Engineer: The target is an Rrf2 family protein: MRLSATDVYAFQALGFLGTQDAERWVPSEEISDSTGIHRPYLVRILAALSAKGIVKSKKGIGGGYALARKPRLISLCEVVRAVDGPVAPLSCISLNWHEPCAEEGRCHARATVYTRMRDAMLGVLQEFSVEDLVTAARQGVSYGHCLGHLLKPNA

The starting design is a 68-residue minibinder: NSPEDRQLRRLFARQMRELVEEAAGLVDPSVIEATRRLLAEDKEKEPLEYMARQRDLRRAMRRQLAAR

In silico complex, binder last:
Amino acid sequence: MRLSATDVYAFQALGFLGTQDAERWVPSEEISDSTGIHRPYLVRILAALSAKGIVKSKKGIGGGYALARKPRLISLCEVVRAVDGPVAPLSCISLNWHEPCAEEGRCHARATVYTRMRDAMLGVLQEFSVEDLVTAARQGVSYGHCLGHLLKPNA
Amino acid sequence: NSPEDRQLRRLFARQMRELVEEAAGLVDPSVIEATRRLLAEDKEKEPLEYMARQRDLRRAMRRQLAAR
């Protein structure tokens, strides 16, 4: 597994939302302008996050998006799982989407190497929350220039 | 609160038990004691707060181990 553009954009959007007044509904246009994320991508990401209860939305005039929980209660593990799906080197060992492999009973690497890799990836993502992203955003750390050229859609 | 979320909490509790055994005697005893108390709690009662508290303690132990 590697971080996708969708993961990075989700982090940027959540970091921005976390700097806003918790009672404010932030329009998608404002999130897009502030983060540099193209609105079609952003809307898909926000929908996925909303489906998992990470953000909440309000329709109509004066509506927009807000975090559904305090930043410290939103792990980066659940963010990645919400927008990118399984956190695993192979689908046959994913906790979200296990796809059976005909060789499961005979695959020694599955029980040792791949399972350990999956568990390590999940553990690292669990060590961070949206609060870490908010802290970086308030310190003026820019993700747009560096991450944007690494995560361009045709890469 | 899916079956997968419960599996994850069990995985993370196992990782914490392993880390606490590695860190015992090497990091601040108050962090070790707080971690053992957390591991004895019902992780399914308040799962979001449980996981947030686990995250704080895991990072504290890793930070102190790295400083040695």

Where do they meet?

Analyst: Binder helix 1 lies against target Arg81, Leu95, Asp119 and Leu122, while helix 3 covers Arg69, Arg72 and the stretch from Gln126 to Asp132. Here, residues numbered 69 or higher are the target's, and lower ones the binder's. All structures and binding outcomes are computed, not measured. Each trial is compared with the incumbent, the best design so far.

Engineer: Which binds more strongly, the starting design or one with glycine in place of Arg55?

Analyst: The starting design, by prediction. Arg55 hydrogen-bonds to the backbone of target Arg72 and Gln126 and rests against Ser75 and residues 126 to 129. Glycine only grazes Gln126 and Glu127, and a new backbone hydrogen bond between Met51 and Gln126 apparently cannot compensate.

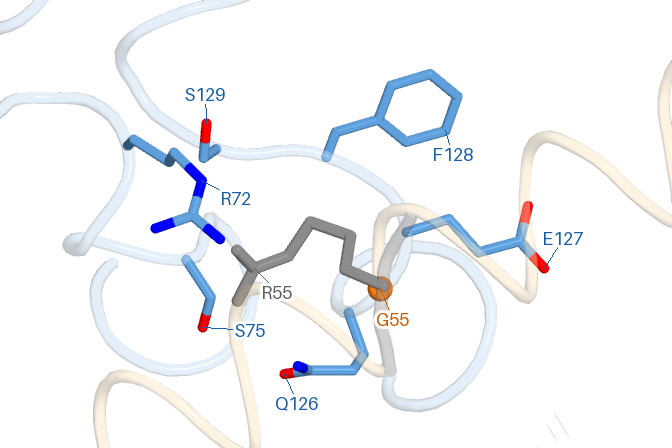
Glycine in place of Arg55 near target Arg72 and Gln126, with the old side chain gray, the new orange and target residues blue. Each close-up shows one of several predicted models, with close polar atoms joined by dashes; only those that persist from model to model count as bonds in the text.

Engineer: Are asparagine in place of Glu4, lysine in place of Leu8 and glutamate in place of Leu48 tolerated?

Analyst: No, predicted affinity falls sharply, and no reliable pose emerges. Burying a charge where Leu8 meets target Arg81, Leu95 and Leu122 is a plausible cause, though not isolated.

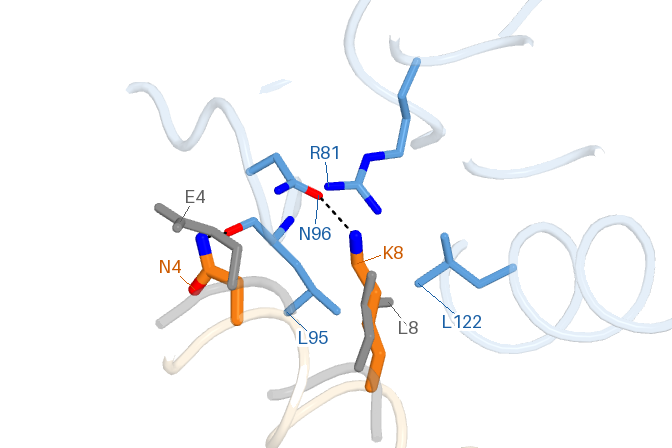
Lysine in place of Leu8 and asparagine in place of Glu4, near target Arg81 and Leu95.

Engineer: Which way does binding move with glutamine in place of Met51?

Analyst: Upward in the prediction, making this the incumbent. Methionine merely rests on target Gln126, whereas glutamine's amide hydrogen-bonds to it, probably a better polar match. Binder Arg58 also gains a salt bridge with Glu127, while Phe12 loses contact with Gly123.

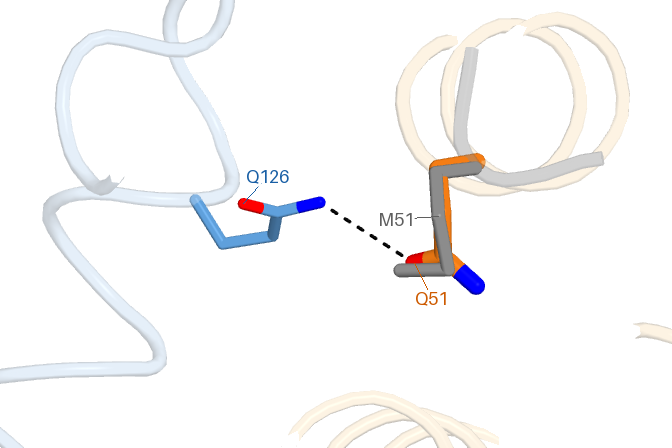
Glutamine in place of Met51, beside target Gln126.

Engineer: How do tyrosine in place of Glu4, arginine in place of Leu11 and lysine in place of Arg62 rank?

Analyst: The incumbent is predicted to bind far more strongly, and the variant's placement is uncertain. Disturbing Leu11's packing against target Asp119 and Leu122, or Arg62's salt bridge with Glu127, could be responsible.

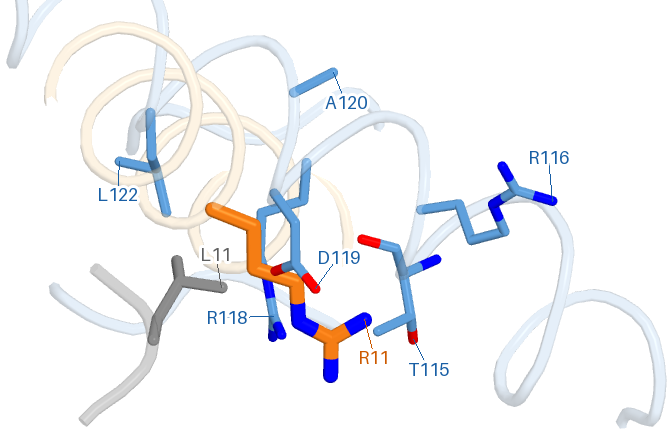
Arginine in place of Leu11, overlaid on the earlier pose near target Asp119 and Leu122.

Engineer: Does affinity survive phenylalanine in place of Leu11, arginine in place of Gln15 and threonine in place of Arg58?

Analyst: No, the predicted loss is large, with no dependable pose. Leu11 and Gln15 both contact target Asp119, so two larger side chains may crowd that spot.

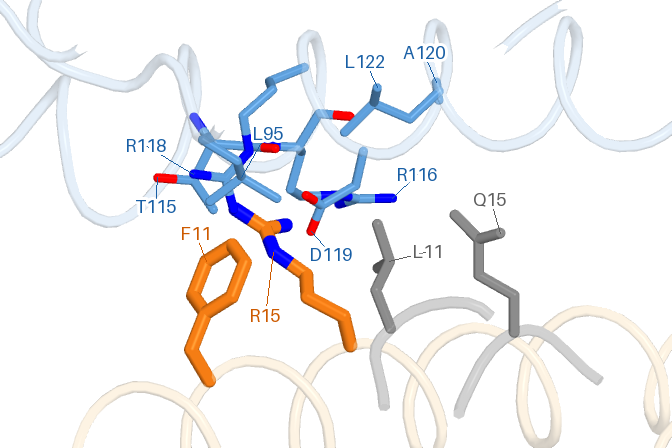
Phenylalanine in place of Leu11 and arginine in place of Gln15, overlaid on the earlier pose near target Asp119.

Engineer: Where does binding go with aspartate in place of Leu48, methionine in place of Gln51 and threonine in place of Arg58?

Analyst: Predicted binding stays about flat, so the incumbent remains. Asp48 turns packing against target Arg69 into a salt bridge, while Thr58 gives up the one with Glu127. Met51 holds Gln126 through packing and a backbone hydrogen bond. Gains and losses may cancel.

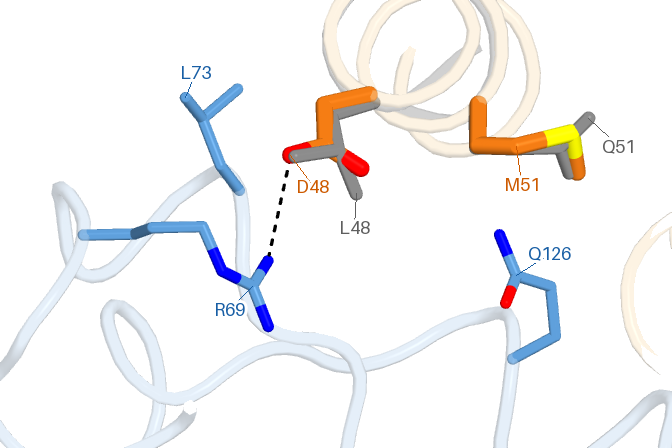
Aspartate in place of Leu48 and methionine in place of Gln51, near target Arg69 and Gln126.

Engineer: Which is stronger, the incumbent or glutamate in place of Gln7?

Analyst: Neither; they are predicted to be about equivalent, and Gln7 stays. Glutamate loses the contact with target Leu95, which therefore seems dispensable.

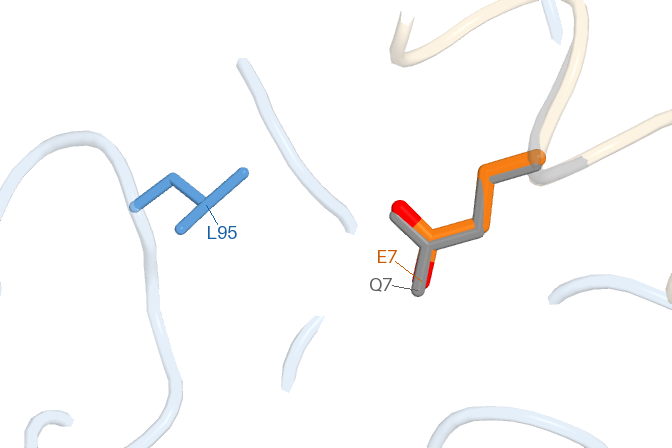
Glutamate in place of Gln7, near target Leu95.

Engineer: Is tyrosine in place of Leu11 tolerated?

Analyst: No, computed affinity drops steeply. Tyrosine keeps leucine's partners, reaches target Leu95 and hydrogen-bonds to Asp119, but binder Gln15 loses its bond to the Asp119 backbone. The ring may displace helix 1, though the contacts hardly explain so large a loss.

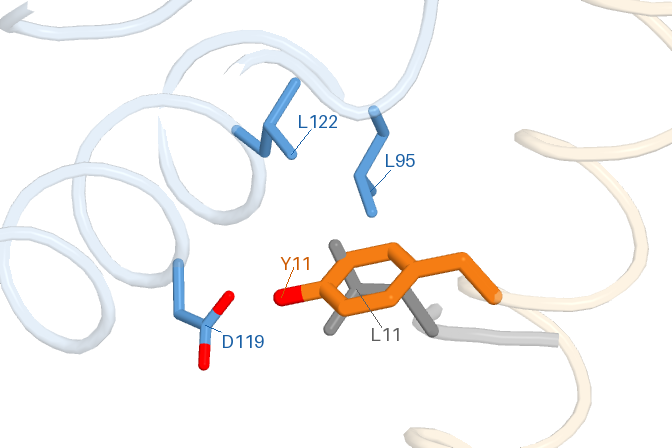
Tyrosine in place of Leu11, among target Leu95, Asp119 and Leu122.

Engineer: Which way does glutamate in place of Arg59 move binding?

Analyst: Far downward in the prediction, leaving no trustworthy pose. Arg59 hydrogen-bonds to the backbone of target Glu127, touches Phe128 and pairs with Asp132. Glutamate would probably be repelled by this acidic patch.

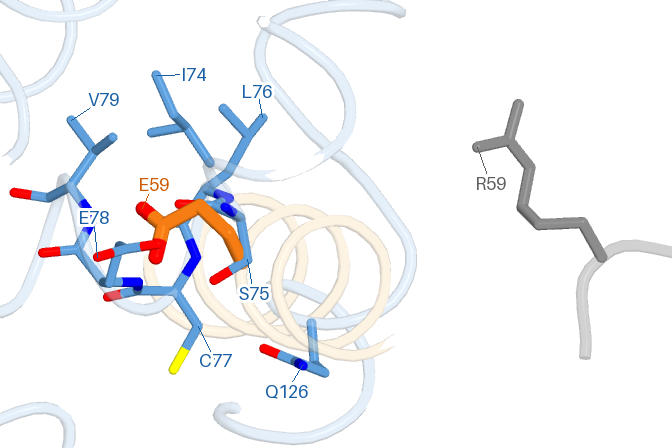
Glutamate in place of Arg59, overlaid on the earlier pose with target Ser75, Glu78 and Gln126.

Engineer: How does leucine in place of Arg59 rank?

Analyst: Far below the incumbent in predicted binding, again without a settled pose. Since a neutral residue also fails, repulsion cannot be the whole story; arginine's own polar bonds seem necessary.

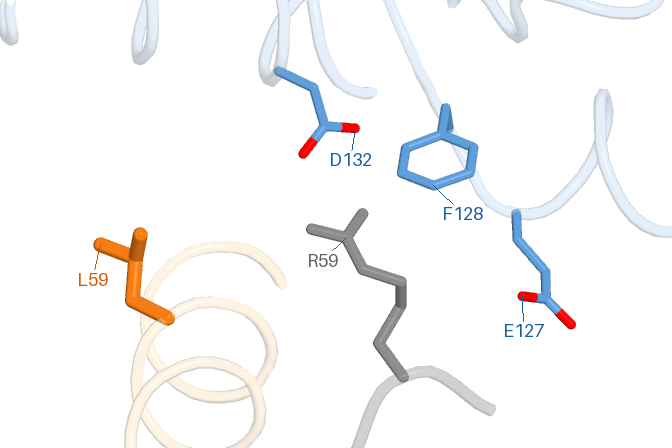
Leucine in place of Arg59, overlaid on the earlier pose near target Glu127, Phe128 and Asp132.

Engineer: Are phenylalanine in place of Leu11, proline in place of Lys43 and aspartate in place of Leu48 tolerated?

Analyst: No, much predicted affinity is lost. Phe11 adds contact with target Leu95, Asp48 pairs with Arg69, and loop position 43 stays off the target. These contacts don't explain the loss, but a ring at 11 is again suspect.

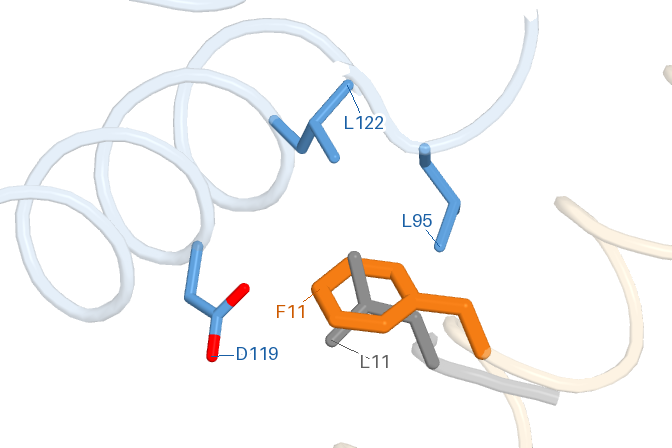
Phenylalanine in place of Leu11, among target Leu95, Asp119 and Leu122.

Engineer: Where does binding go with glutamine in place of Glu4, tyrosine in place of Phe12 and tryptophan in place of Arg62?

Analyst: Steeply downward, as modelled. Gln4 settles against target Leu95 and Tyr12 hydrogen-bonds to the Leu122 backbone, but Trp62 only brushes Glu127. Losing that salt bridge may outweigh the gains, though no substitution is isolated.

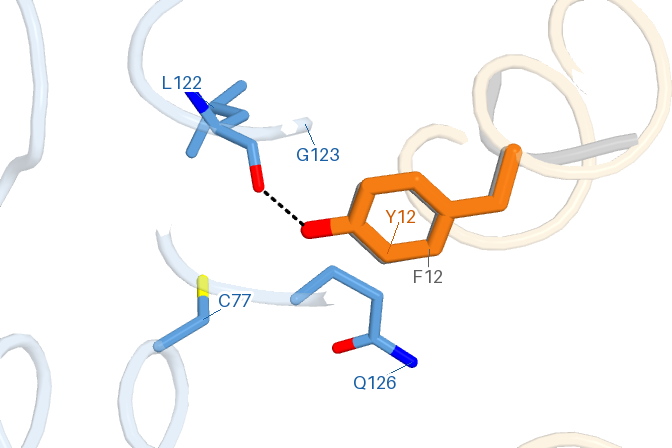
Tyrosine in place of Phe12, near target Leu122, Gly123 and Gln126.

Engineer: Rank alanine in place of Met16, aspartate in place of Leu48 and threonine in place of Arg58 against the incumbent.

Analyst: The variant is predicted stronger, and all three carry forward. Asp48 gains a salt bridge with target Arg69, Thr58 still touches Glu127 without one, and position 16 has no lasting target contact. Asp48 and Thr58 earlier broke even alongside Met51, so keeping Gln51 or adding Ala16 may make the difference.

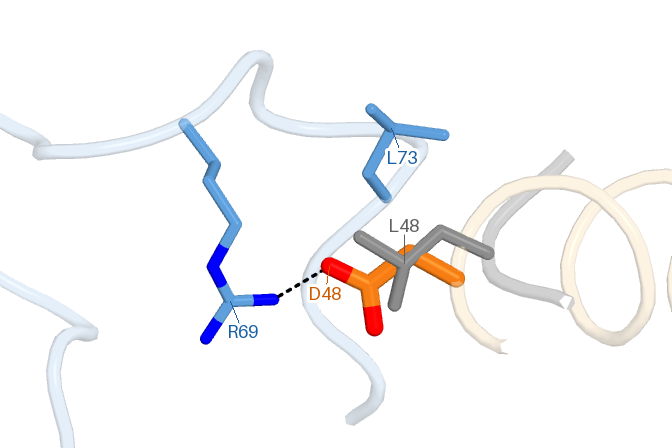
Aspartate in place of Leu48, near target Arg69 and Leu73.

Engineer: Does affinity survive glutamine in place of Glu4, asparagine in place of Leu8 and leucine in place of Arg55?

Analyst: No, predicted affinity plunges and the pose is unresolved. Asparagine offers target Leu122 less nonpolar surface, and leucine cannot reproduce Arg55's hydrogen bonds; either could matter.

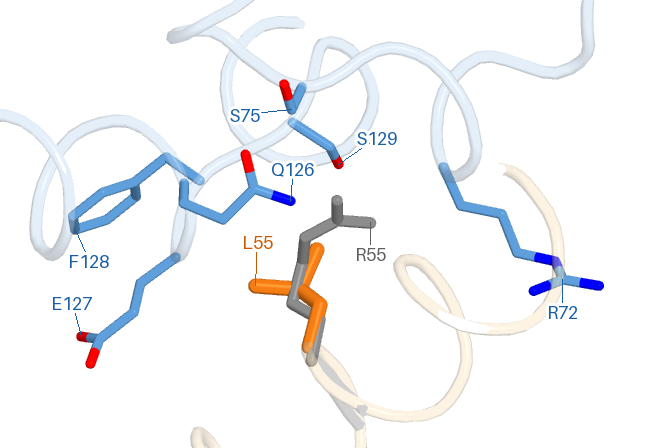
Leucine in place of Arg55, near target Arg72 and Gln126.

Engineer: How does binding move with glutamate in place of Gln7, phenylalanine in place of Leu11 and aspartate in place of Glu46?

Analyst: Far downward, by prediction. Glu7 and Asp46 make little or no target contact. Phe11 again reaches target Leu95, while binder Arg14 loses its salt bridge with Asp119, and Glu49 and Arg62 lose packing. That suggests a shifted fit.

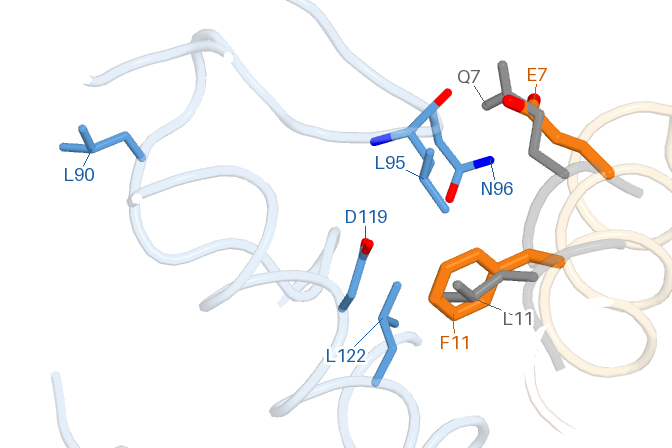
Phenylalanine in place of Leu11 and glutamate in place of Gln7, near target Leu95 and Asp119.

Engineer: How do alanine in place of Glu33, serine in place of Thr35 and tyrosine in place of Asp48 rank?

Analyst: The variant is expected to bind more strongly and becomes the incumbent. Tyr48 trades the salt bridge with target Arg69 for packing, and aromatic rings often suit arginine's flat charged group. Positions 33 and 35, on helix 2, lie off the interface but could contribute indirectly.

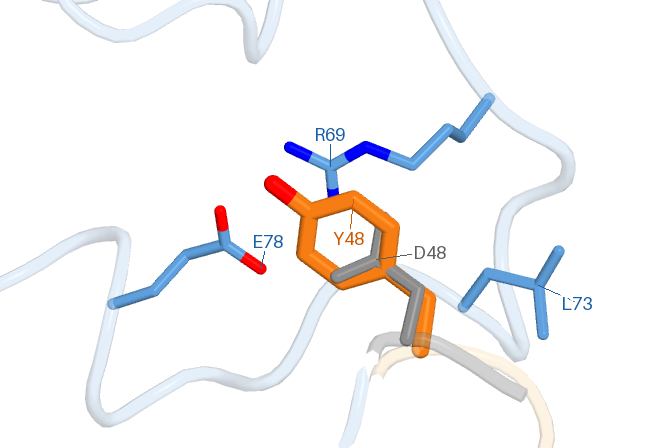
Tyrosine in place of Asp48, near target Arg69 and Leu73.

Engineer: Are phenylalanine in place of Leu11, alanine in place of Phe12 and asparagine in place of Arg55 tolerated?

Analyst: No, modelled affinity falls heavily. Phe11 adds target Leu95, but Ala12 abandons Leu122, and Asn55 keeps the backbone bond to Gln126 without reaching Arg72. Binder Gln15 and Arg59 also lose hydrogen bonds, so the damage is probably shared.

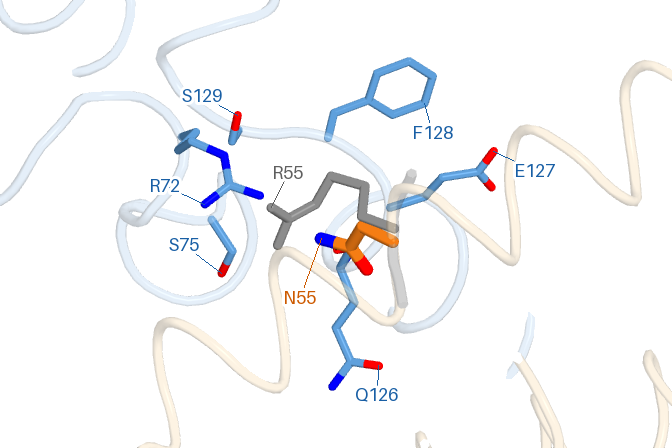
Asparagine in place of Arg55, near target Arg72, Gln126 and Glu127.

Engineer: Which way does glutamine in place of Arg55 move binding?

Analyst: Downward in the prediction. Glutamine bonds to the backbone of target Gln126 and Phe128 but loses Arg72, Ser75 and Ser129, while binder Gln51 switches from Gln126 to the Leu73 backbone. As with glycine, arginine's reach seems to be missed.

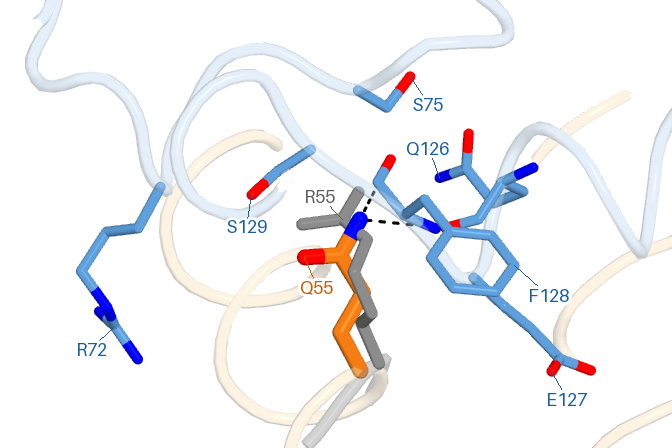
Glutamine in place of Arg55, near target Arg72, Gln126 and Phe128.

Engineer: Rank histidine in place of Tyr48, aspartate in place of Thr58 and lysine in place of Arg62.

Analyst: The incumbent is predicted far stronger, and the variant cannot be placed reliably. Aspartate may repel target Glu127, which Thr58 touches, though the substitutions at 48 and 62 could also hurt.

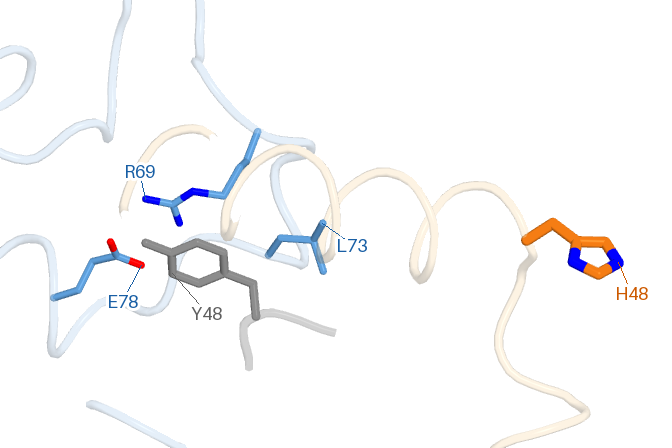
Histidine in place of Tyr48, overlaid on the earlier pose near target Arg69 and Leu73.

Engineer: Which design is best overall?

Analyst: The one carrying Ala16, Ala33, Ser35, Tyr48, Gln51 and Thr58, predicted to bind far better than the start: NSPEDRQLRRLFARQARELVEEAAGLVDPSVIAASRRLLAEDKEKEPYEYQARQRDLTRAMRRQLAAR

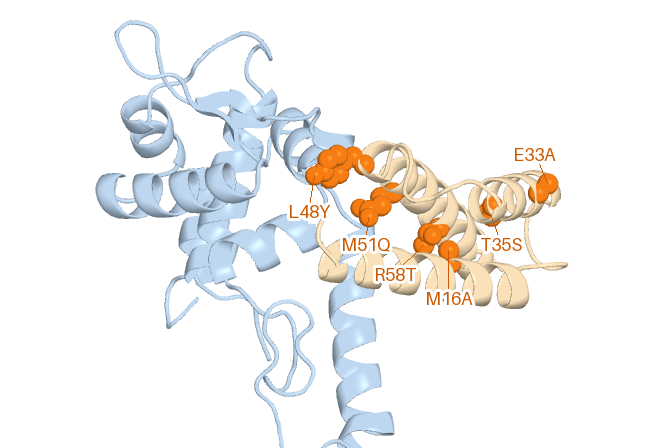
The final complex, with the target pale blue, the binder pale orange and side chains that differ from the start as orange spheres.

Engineer: What does this target want from a binder?

Analyst: On helix 3, the predictions favor arginine at 55 and 59, reaching the target's backbone and Asp132, and a hydrogen-bonding amide at 51 facing Gln126. Tyrosine at 48 against Arg69 and arginine at 62 against Glu127 also look useful, on evidence from combined substitutions only.

On helix 1, they favor nonpolar Leu8, Leu11 and Phe12 around target Leu122, though only position 11 is tested alone. Around them, Asp5 pairs with target Arg81, and Arg14 and Gln15 hold Asp119. They argue against aromatic rings at 11, shorter side chains at 55, acidic or nonpolar ones at 59 and, more tentatively, polar ones at 8. Extra contacts alone do not ensure better predicted binding.